# Mutations in an antibody Fv designed against a bacterial VOC domain-containing protein

The target is a bacterial VOC domain-containing protein, or possibly one domain of it: MSGDEGIGPATPLLIVSDVDRSLSHYVERLGFTCVVRSPAADAFFAIVERDAARIMLKSVGPEVSPLPNPQRHAWARWDVFIHAPDPASLAAELADRGVDLHQPLGVDDDDLLGLATMDPDGYVCFFGRPNT

The starting Fv, numbered sequentially along its heavy (H:) and light (L:) chains, is: VH: QVQLQQSGPGLVKPSQTLSLTCAISGDSNNWNLYEYNWIRQSPSRGLEWLGRILFTYDRRNDYALSVKSRITINPDTSKNQFSLQLNSVTPEDTAVYYCARTTLYIKDRETIWGQGTLVTVSS VL: DIQMTQSPSSLSASVGDRVTITCRASQTIDDYLAWYQQKPGKAPKLLIYAASTLQSGVPSRFSGSGSGTDFTLTISSLQPEDFATYYCQQYTVTYTFGQGTKVEIK

Predicted structure:
Amino acid sequence: MSGDEGIGPATPLLIVSDVDRSLSHYVERLGFTCVVRSPAADAFFAIVERDAARIMLKSVGPEVSPLPNPQRHAWARWDVFIHAPDPASLAAELADRGVDLHQPLGVDDDDLLGLATMDPDGYVCFFGRPNT
Amino acid sequence: QVQLQQSGPGLVKPSQTLSLTCAISGDSNNWNLYEYNWIRQSPSRGLEWLGRILFTYDRRNDYALSVKSRITINPDTSKNQFSLQLNSVTPEDTAVYYCARTTLYIKDRETIWGQGTLVTVSS
Amino acid sequence: DIQMTQSPSSLSASVGDRVTITCRASQTIDDYLAWYQQKPGKAPKLLIYAASTLQSGVPSRFSGSGSGTDFTLTISSLQPEDFATYYCQQYTVTYTFGQGTKVEIK
């Protein structure tokens, strides 16, 4: 468990097309908790958390589209890497929630054990750890 | 202790601009974690929300429809202040004006109010 | 705009009385409703948010209930410091206040 000294974990800010749709994904499907939301209804900004993971979600306007890394570069496989010490347990939880995985639980070519999810805007979160 | 201190003239002539300032002290005031509102209160209209600013890592203003054409709310982050300008005032704009800061965190709605400024619009 | 209608406009009560104030929204606001207390010459003070959640530091004799369009503030045993005006407020996107309910000494 990390202490209070030093620089803390990064918090990605994702530009999304519809914050409430994104919240439905991260909260209802992935088990995050919404901790900040503005306005209360029809939000344009939110922060979601699960354990040590934090993601900020913002819609800017119809002219500013989401731009996931996989859509920008053929080699970019995900937008967010979230450490998960027990990816198998997480996979079982997500299966119980009816979540279809973008990348099923397994060991990839970079020797990472994990899984990936895709949100409504195409942002990919990888949940995993080094295989050893 | 967080305080919101209001300043500005208490008498404004019709057709002129009402200008008030709200200064925040007592904490770091992370502009991205709060909303900043102006509210007024009169015997005839009761409590009336005028508008707010939100940063959320990019600035956004929302204004009540009744004043949208005449109102501007601006931050001055270097002075830890935000301001209200209401153009083309009439006697109907006579009220006690309040600034307020509300947390964006869902687990409470901590709101700190200024002390209020009576603004009278008359010749 | 969402209209908020409070009832009653005023009431007289004695210390120890149970007091109930209602608030009706012109359309659903889910549970995005707050209750404020205001004493003369002071800014409003938040009592309840999310329709039923007590703000930190507010006595447990205050409670809120309701969702959708109909909401109630209850003071279970009125105290001398509770004589004030009470406002409901919706906070979905914009903010709209009720007209207030003045609670006076009988």

Every structure and every statement about binding here comes from prediction, not measurement.

(1) H:Thr56Leu in CDR-H2 and L:Tyr32Gly in CDR-L1 make predicted affinity fall sharply against the starting design, the initial reference. There, H:Thr56 rests against Phe44 and Phe45 and hydrogen-bonds to Lys58 (target residues carry no prefix), while L:Tyr32 covers Ala40 and Ala41 and bonds to the Ala40 backbone. Leucine lacks a hydroxyl and glycine lacks a side chain, so both patches may suffer, but the mutant cannot be placed reliably.

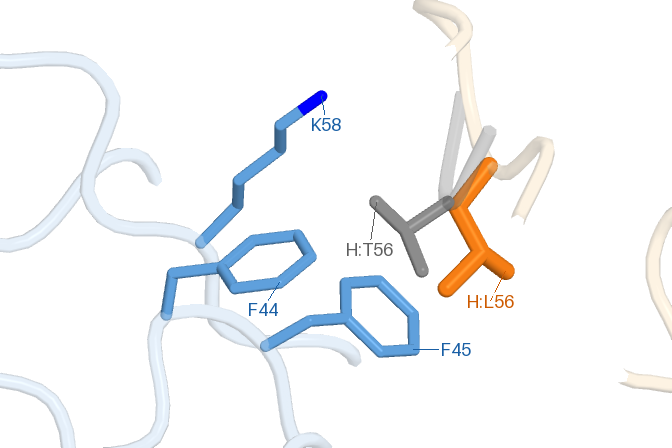
H:Thr56Leu is shown with Phe44, Phe45 and Lys58, with the old side chain gray, the new one orange and target residues blue. Dashes in these pictures mark polar contacts in a single prediction; the discussion ignores those that don't recur across predictions.

(2) L:Tyr32Val with L:Tyr91Met in CDR-L3 is strongly disfavored by the calculation. Both tyrosines lie against Ala40 in the reference, and their flat rings plausibly cover this small loop residue better than aliphatic side chains do. The mutant has no dependable binding geometry with which to check this.

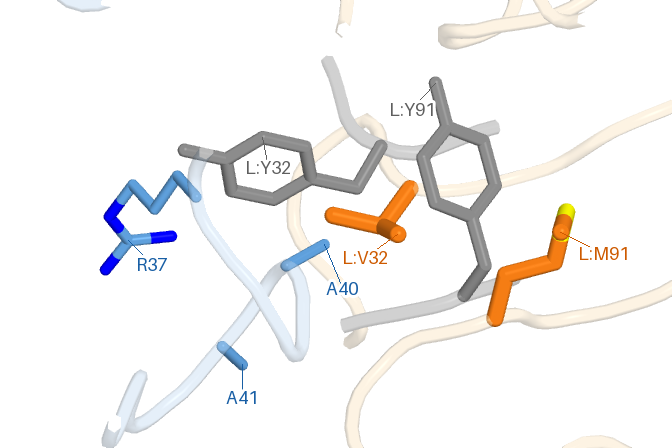
L:Tyr32Val and L:Tyr91Met are shown with Arg37, Ala40 and Ala41.

(3) With H:Asn29Thr in CDR-H1, H:Thr103Gly in CDR-H3 and L:Thr53Ser in CDR-L2, computed binding goes up. None of these positions touches the target consistently, before or after. Elsewhere, H:Tyr105 gains a hydrogen bond to Arg54, and H:Asp58 loses its backbone bond to Lys58. A flexible glycine may let CDR-H3 settle differently, although the three effects cannot be separated. This mutant becomes the reference.

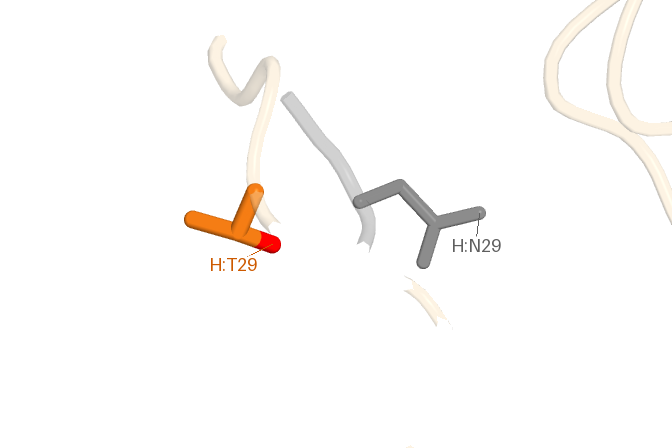
H:Asn29Thr is shown, with no target residue near enough to draw.

(4) Adding H:Tyr34Leu in CDR-H1 and L:Thr94Lys in CDR-L3 makes predicted affinity rise substantially. Neither site has a lasting target contact in either form. However, the neighboring H:Leu33 now meets Ile47, while H:Thr56 gives up its backbone bond to Lys58. The benefit therefore seems indirect, perhaps a change in loop shape that brings two hydrophobic side chains together. Both mutations are carried into the new reference.

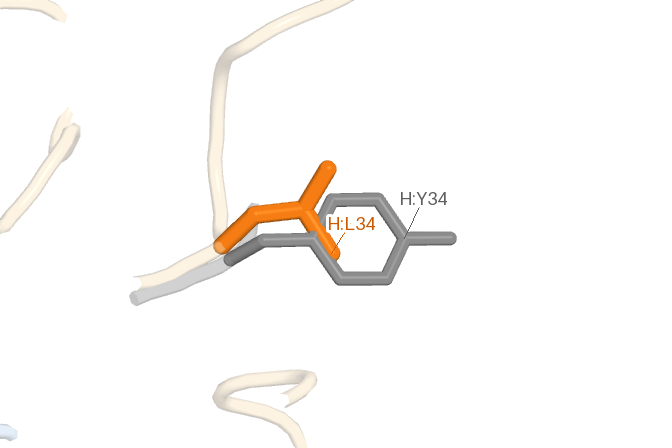
H:Tyr34Leu is shown, with no target residue in drawing range.

(5) The mutant carrying H:Arg52Gln in CDR-H2, H:Leu104Pro in CDR-H3 and L:Tyr32Arg is predicted to bind much worse. The Fv shifts, with H:Pro104 lying against Val36 and forming a backbone bond with Arg37, while H:Gln52, like the arginine, only grazes Pro39. L:Arg32 trades the alanine contacts for a salt bridge to Asp20 but sits near the like-charged Arg37. New contacts along Ser38 to Ala40 apparently fail to offset lost hydrophobic packing on Phe45 and Ile47.

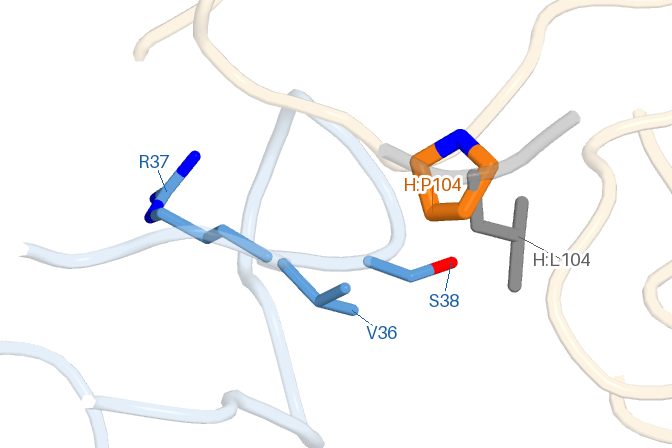
H:Leu104Pro is shown with Val36, Arg37 and Ser38.

(6) H:Tyr105Phe and H:Ile106Gly in CDR-H3, with L:Thr92Val in CDR-L3, send computed binding steeply down. In the reference, the two heavy-chain residues cover the strand from Cys34 to Val36, H:Ile106 pairs with the Val35 backbone, and L:Thr92 makes backbone bonds with Ala40 and Ala41. No trustworthy complex emerges for the mutant. Removing the isoleucine side chain and the hydroxyl available to Arg54 may loosen the hold on the strands.

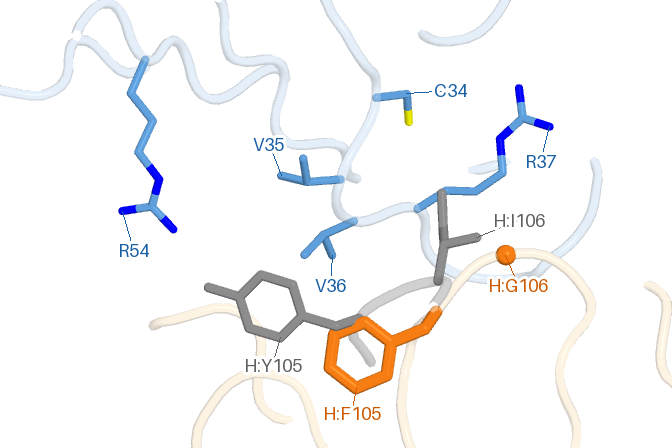
H:Ile106Gly and H:Tyr105Phe are shown with Cys34 to Arg37 and Arg54.

(7) For L:Tyr91Ser and L:Val93Ile, both in CDR-L3, predicted affinity is lower. The small serine scarcely reaches Ala40, on which the tyrosine rests. Isoleucine keeps the valine's contacts with Pro39 and Ala41 and extends to Asp42. Loss of the ring is a plausible cost, though extra hydrocarbon beside a carboxylate may also be unhelpful.

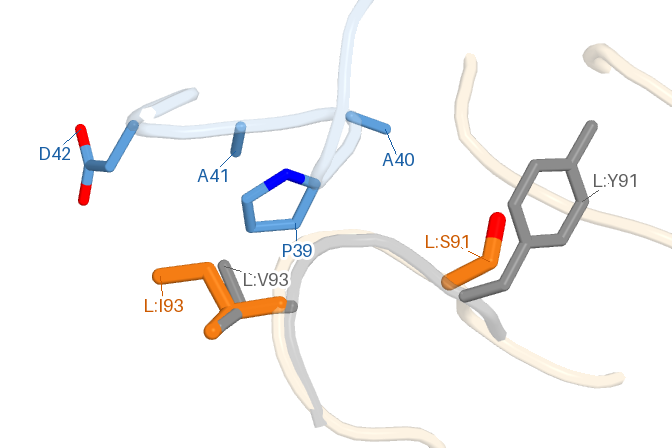
L:Val93Ile and L:Tyr91Ser are shown with Pro39 to Asp42.

(8) The combination of H:Leu54Ile in CDR-H2, H:Thr56Asp and H:Tyr105Lys is disfavored by the calculation. The first two positions keep their respective contacts with Phe44 and Phe45, and H:Ile106 gains one with Arg37. H:Lys105, however, only brushes Val35 and Val36 and makes no bond to Arg54. Charged side chains probably suit these largely hydrophobic surfaces poorly.

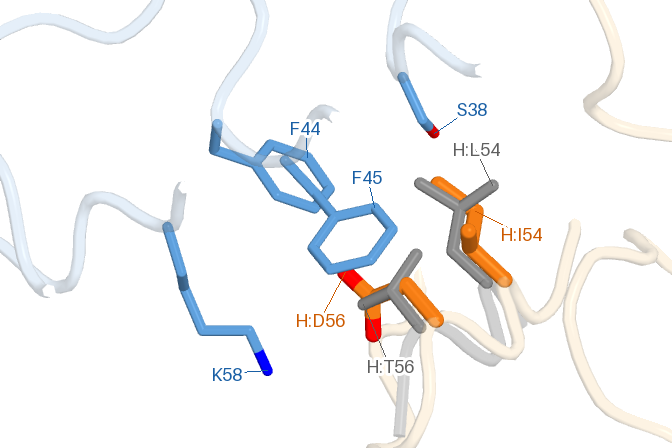
H:Thr56Asp and H:Leu54Ile are shown with Ser38, Phe44, Phe45 and Lys58.

(9) When H:Thr56Asp accompanies H:Tyr105Val and L:Tyr91Phe, predicted affinity is far lower. H:Asp56 still touches Phe45, and L:Phe91 still covers Ala40. The visible loss is at H:Val105, which makes only marginal contact with Val35 and Val36 and no bond to Arg54. This suggests that the position needs reach as well as hydrophobicity, although the other mutations may share the cost.

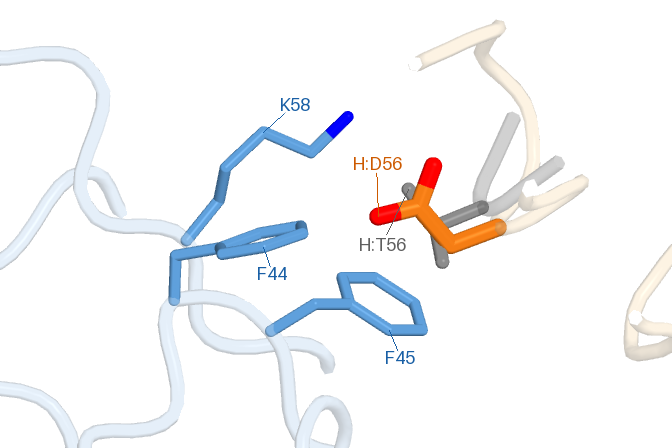
H:Thr56Asp is shown with Phe44, Phe45 and Lys58.

(10) The CDR-H3 mutant with H:Leu104Val, H:Tyr105Phe and H:Ile106Ser is predicted to bind far worse. H:Val104 stays as peripheral as the leucine, and H:Phe105 retains Val36 but loses Val35 and Arg54. H:Ser106 keeps the backbone pairing with Val35 and adds a bond to the Cys34 backbone, yet the isoleucine's packing is gone. Hydrogen bonds alone seem a poor substitute for nonpolar cover of this strand.

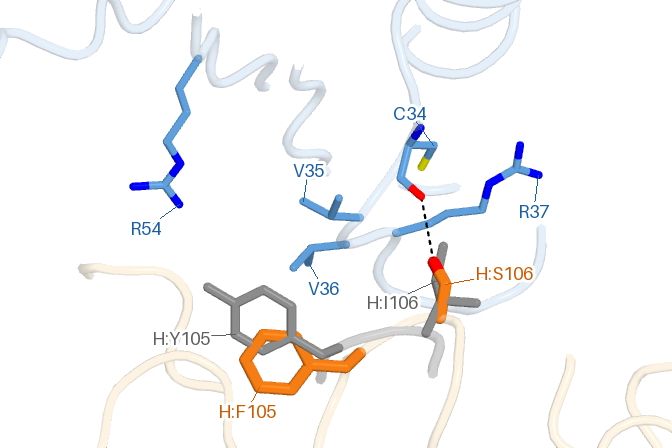
H:Ile106Ser and H:Tyr105Phe are shown with Cys34 to Arg37 and Arg54.

(11) With H:Arg60Trp in CDR-H2, H:Leu104Lys and L:Tyr32Arg, computed binding goes down markedly. In the reference, H:Arg60 lies on Phe44, H:Leu104 skims Val35 to Ser38, and L:Tyr32 holds the two loop alanines. Two new positive charges near Arg37 could be repulsive, but the mutant's placement is too uncertain to show this.

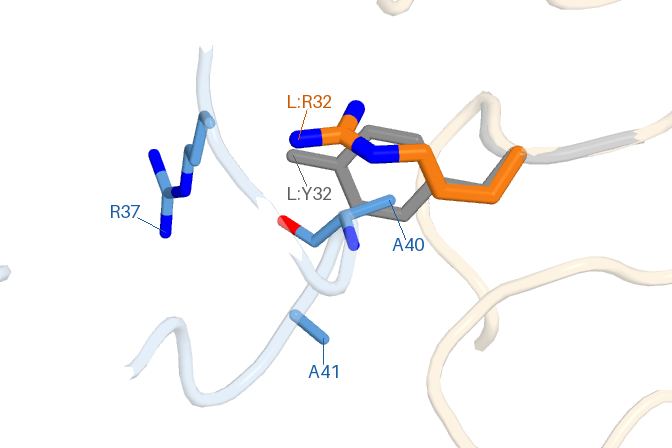
L:Tyr32Arg is laid onto the reference pose beside Arg37, Ala40 and Ala41.

(12) Pairing H:Tyr105Phe with L:Thr92Trp lowers predicted affinity. Phenylalanine preserves the packing on Val35 and Val36 but has no hydroxyl for Arg54. Tryptophan touches both loop alanines, yet keeps a backbone bond only with Ala41. Its bulk may disturb its neighbors, since L:Tyr32 loses its bond to Ala40, L:Tyr91 its packing on Ala40, and L:Val93 its contact with Pro39.

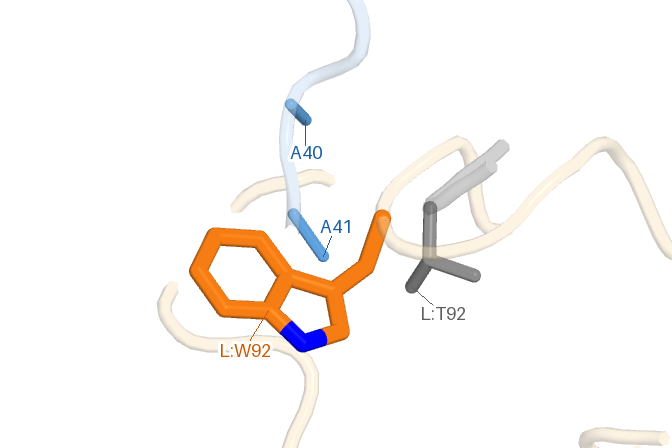
L:Thr92Trp is shown with Ala40 and Ala41.

(13) H:Leu54Ile and H:Tyr57Phe in CDR-H2, together with L:Tyr32Phe, leave predicted affinity about level. Packing is conserved: H:Ile54 on Phe44, H:Phe57 on Phe45 and Met56, and L:Phe32 on Ala40 and Ala41. The bond from L:Tyr32 to Ala40 disappears, while H:Thr56 gains bonds to Lys58 and H:Ile106 reaches Arg37. The two rings seem to matter more than their hydroxyls, although the gains could mask a loss. The reference is unchanged.

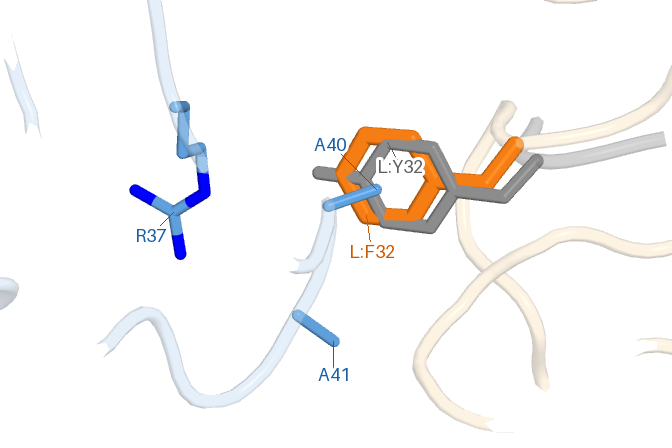
L:Tyr32Phe is shown with Arg37, Ala40 and Ala41.

(14) H:Thr29Val, L:Thr92Ser and L:Val93Thr give a mutant predicted to bind worse. The heavy-chain site remains out of regular contact. L:Ser92 keeps the backbone bond with Ala41 but loses its packing there and the bond with Ala40. L:Thr93 leaves Pro39 and only grazes Ala41 and Asp42. Reduced nonpolar surface in CDR-L3 probably loosens its fit to the target loop.

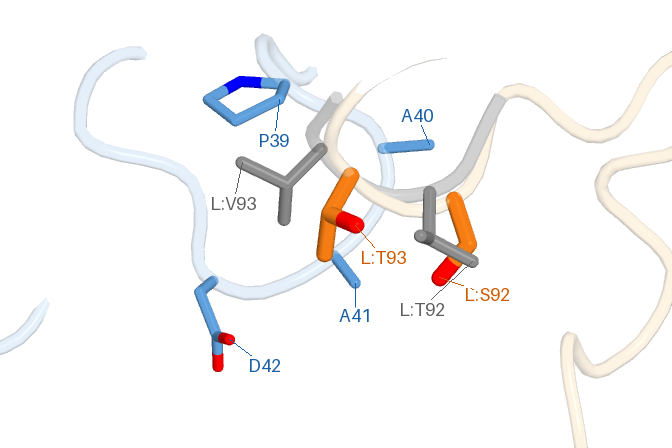
L:Thr92Ser and L:Val93Thr are shown with Pro39 to Asp42.

(15) With H:Tyr105Leu and H:Ile106Leu, predicted affinity falls. H:Leu105 makes little contact with Val35 and Val36 and cannot replace the bond to Arg54. H:Leu106 retains Cys34, Val35 and the backbone pairing, but exchanges Val36 for Arg37. Both replacements are hydrophobic, so side-chain shape appears to matter around Val36.

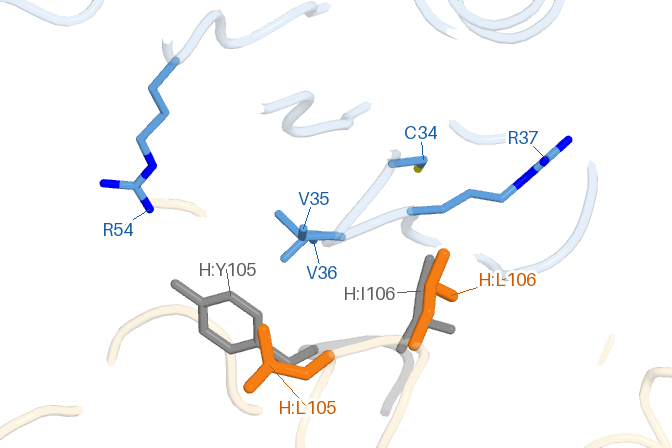
H:Ile106Leu and H:Tyr105Leu are shown with Cys34 to Arg37 and Arg54.

(16) H:Phe55Tyr in CDR-H2, H:Lys107Thr in CDR-H3 and L:Thr92Ser are jointly disfavored by the calculation. Neither heavy-chain position engages the target steadily, before or after. L:Ser92 keeps both backbone bonds this time but again stops packing against Ala41, and L:Val93 loses Pro39, while H:Thr56 regains a backbone bond to Lys58. As in mutant 14, the methyl group of L:Thr92 may help seat the loop, though neither mutant isolates it.

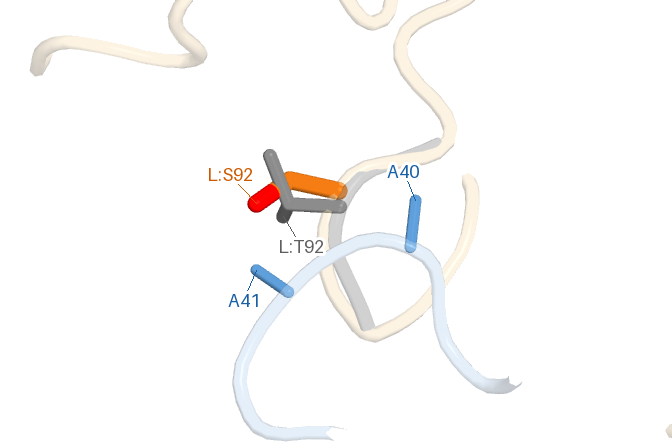
L:Thr92Ser is shown with Ala40 and Ala41.

(17) For H:Arg60Trp, H:Ile106Thr and L:Tyr32Arg, computed binding goes down. H:Trp60 keeps the Phe44 contact, and H:Leu54 gains Ser38. H:Thr106 preserves the backbone pairing and adds a bond to Cys34, but no longer packs against Val35, while H:Tyr105 loses both Val35 and Arg54. L:Arg32 holds Ala40 but lies near Arg37, and both it and L:Val93 lose Ala41. Thinner packing and charge repulsion are plausible causes.

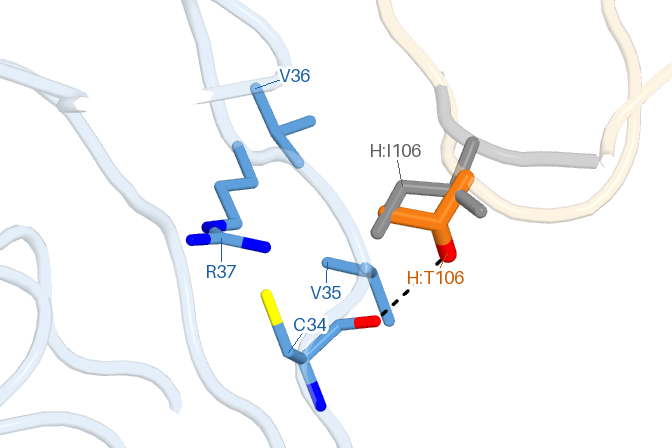
H:Ile106Thr is shown with Cys34 to Arg37.

The best design overall is mutant 4, which carries H:Asn29Thr, H:Tyr34Leu, H:Thr103Gly, L:Thr53Ser and L:Thr94Lys. Its predicted affinity is far higher than that of the starting Fv, and its interface is modelled with moderate confidence. Its sequence is: VH: QVQLQQSGPGLVKPSQTLSLTCAISGDSTNWNLLEYNWIRQSPSRGLEWLGRILFTYDRRNDYALSVKSRITINPDTSKNQFSLQLNSVTPEDTAVYYCARTGLYIKDRETIWGQGTLVTVSS VL: DIQMTQSPSSLSASVGDRVTITCRASQTIDDYLAWYQQKPGKAPKLLIYAASSLQSGVPSRFSGSGSGTDFTLTISSLQPEDFATYYCQQYTVKYTFGQGTKVEIK

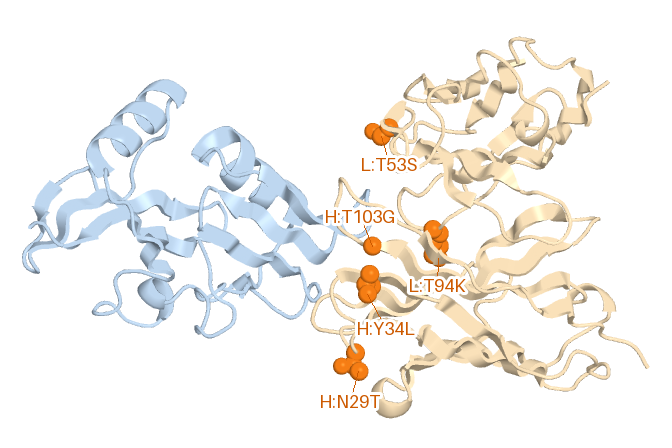
The final complex is shown with the target pale blue, the binder pale orange and side chains that differ from the start as orange spheres.

The predictions favor a binder that covers three patches, although every mutant combines mutations and preferences at single positions remain inferences. On the strand from Cys34 to Val36, they favor H:Tyr105, with a ring for the valines and a hydroxyl for Arg54, and H:Ile106, with branched hydrophobic bulk beside its backbone bond. On the loop from Pro39 to Ala41, they favor an aromatic ring at L:32, together with L:Tyr91 and the compact, branched L:Thr92 and L:Val93. Over Phe44, Phe45, Ile47 and Met56, they favor largely nonpolar packing from H:Leu33, H:Leu54, H:Thr56, H:Tyr57 and H:Arg60, flanked by a salt bridge from H:Asp58 to Lys58. Isoleucine at H:54 and phenylalanine at H:57 and L:32 appear tolerated together.

The calculation disfavors mutants that replace H:Tyr105, shrink or reshape H:Ile106, alter L:91 to L:93, put aspartate against Phe45, or bring positive charge near Arg37. The predicted gains come from keeping the contact residues and changing loop positions that make no steady contact of their own.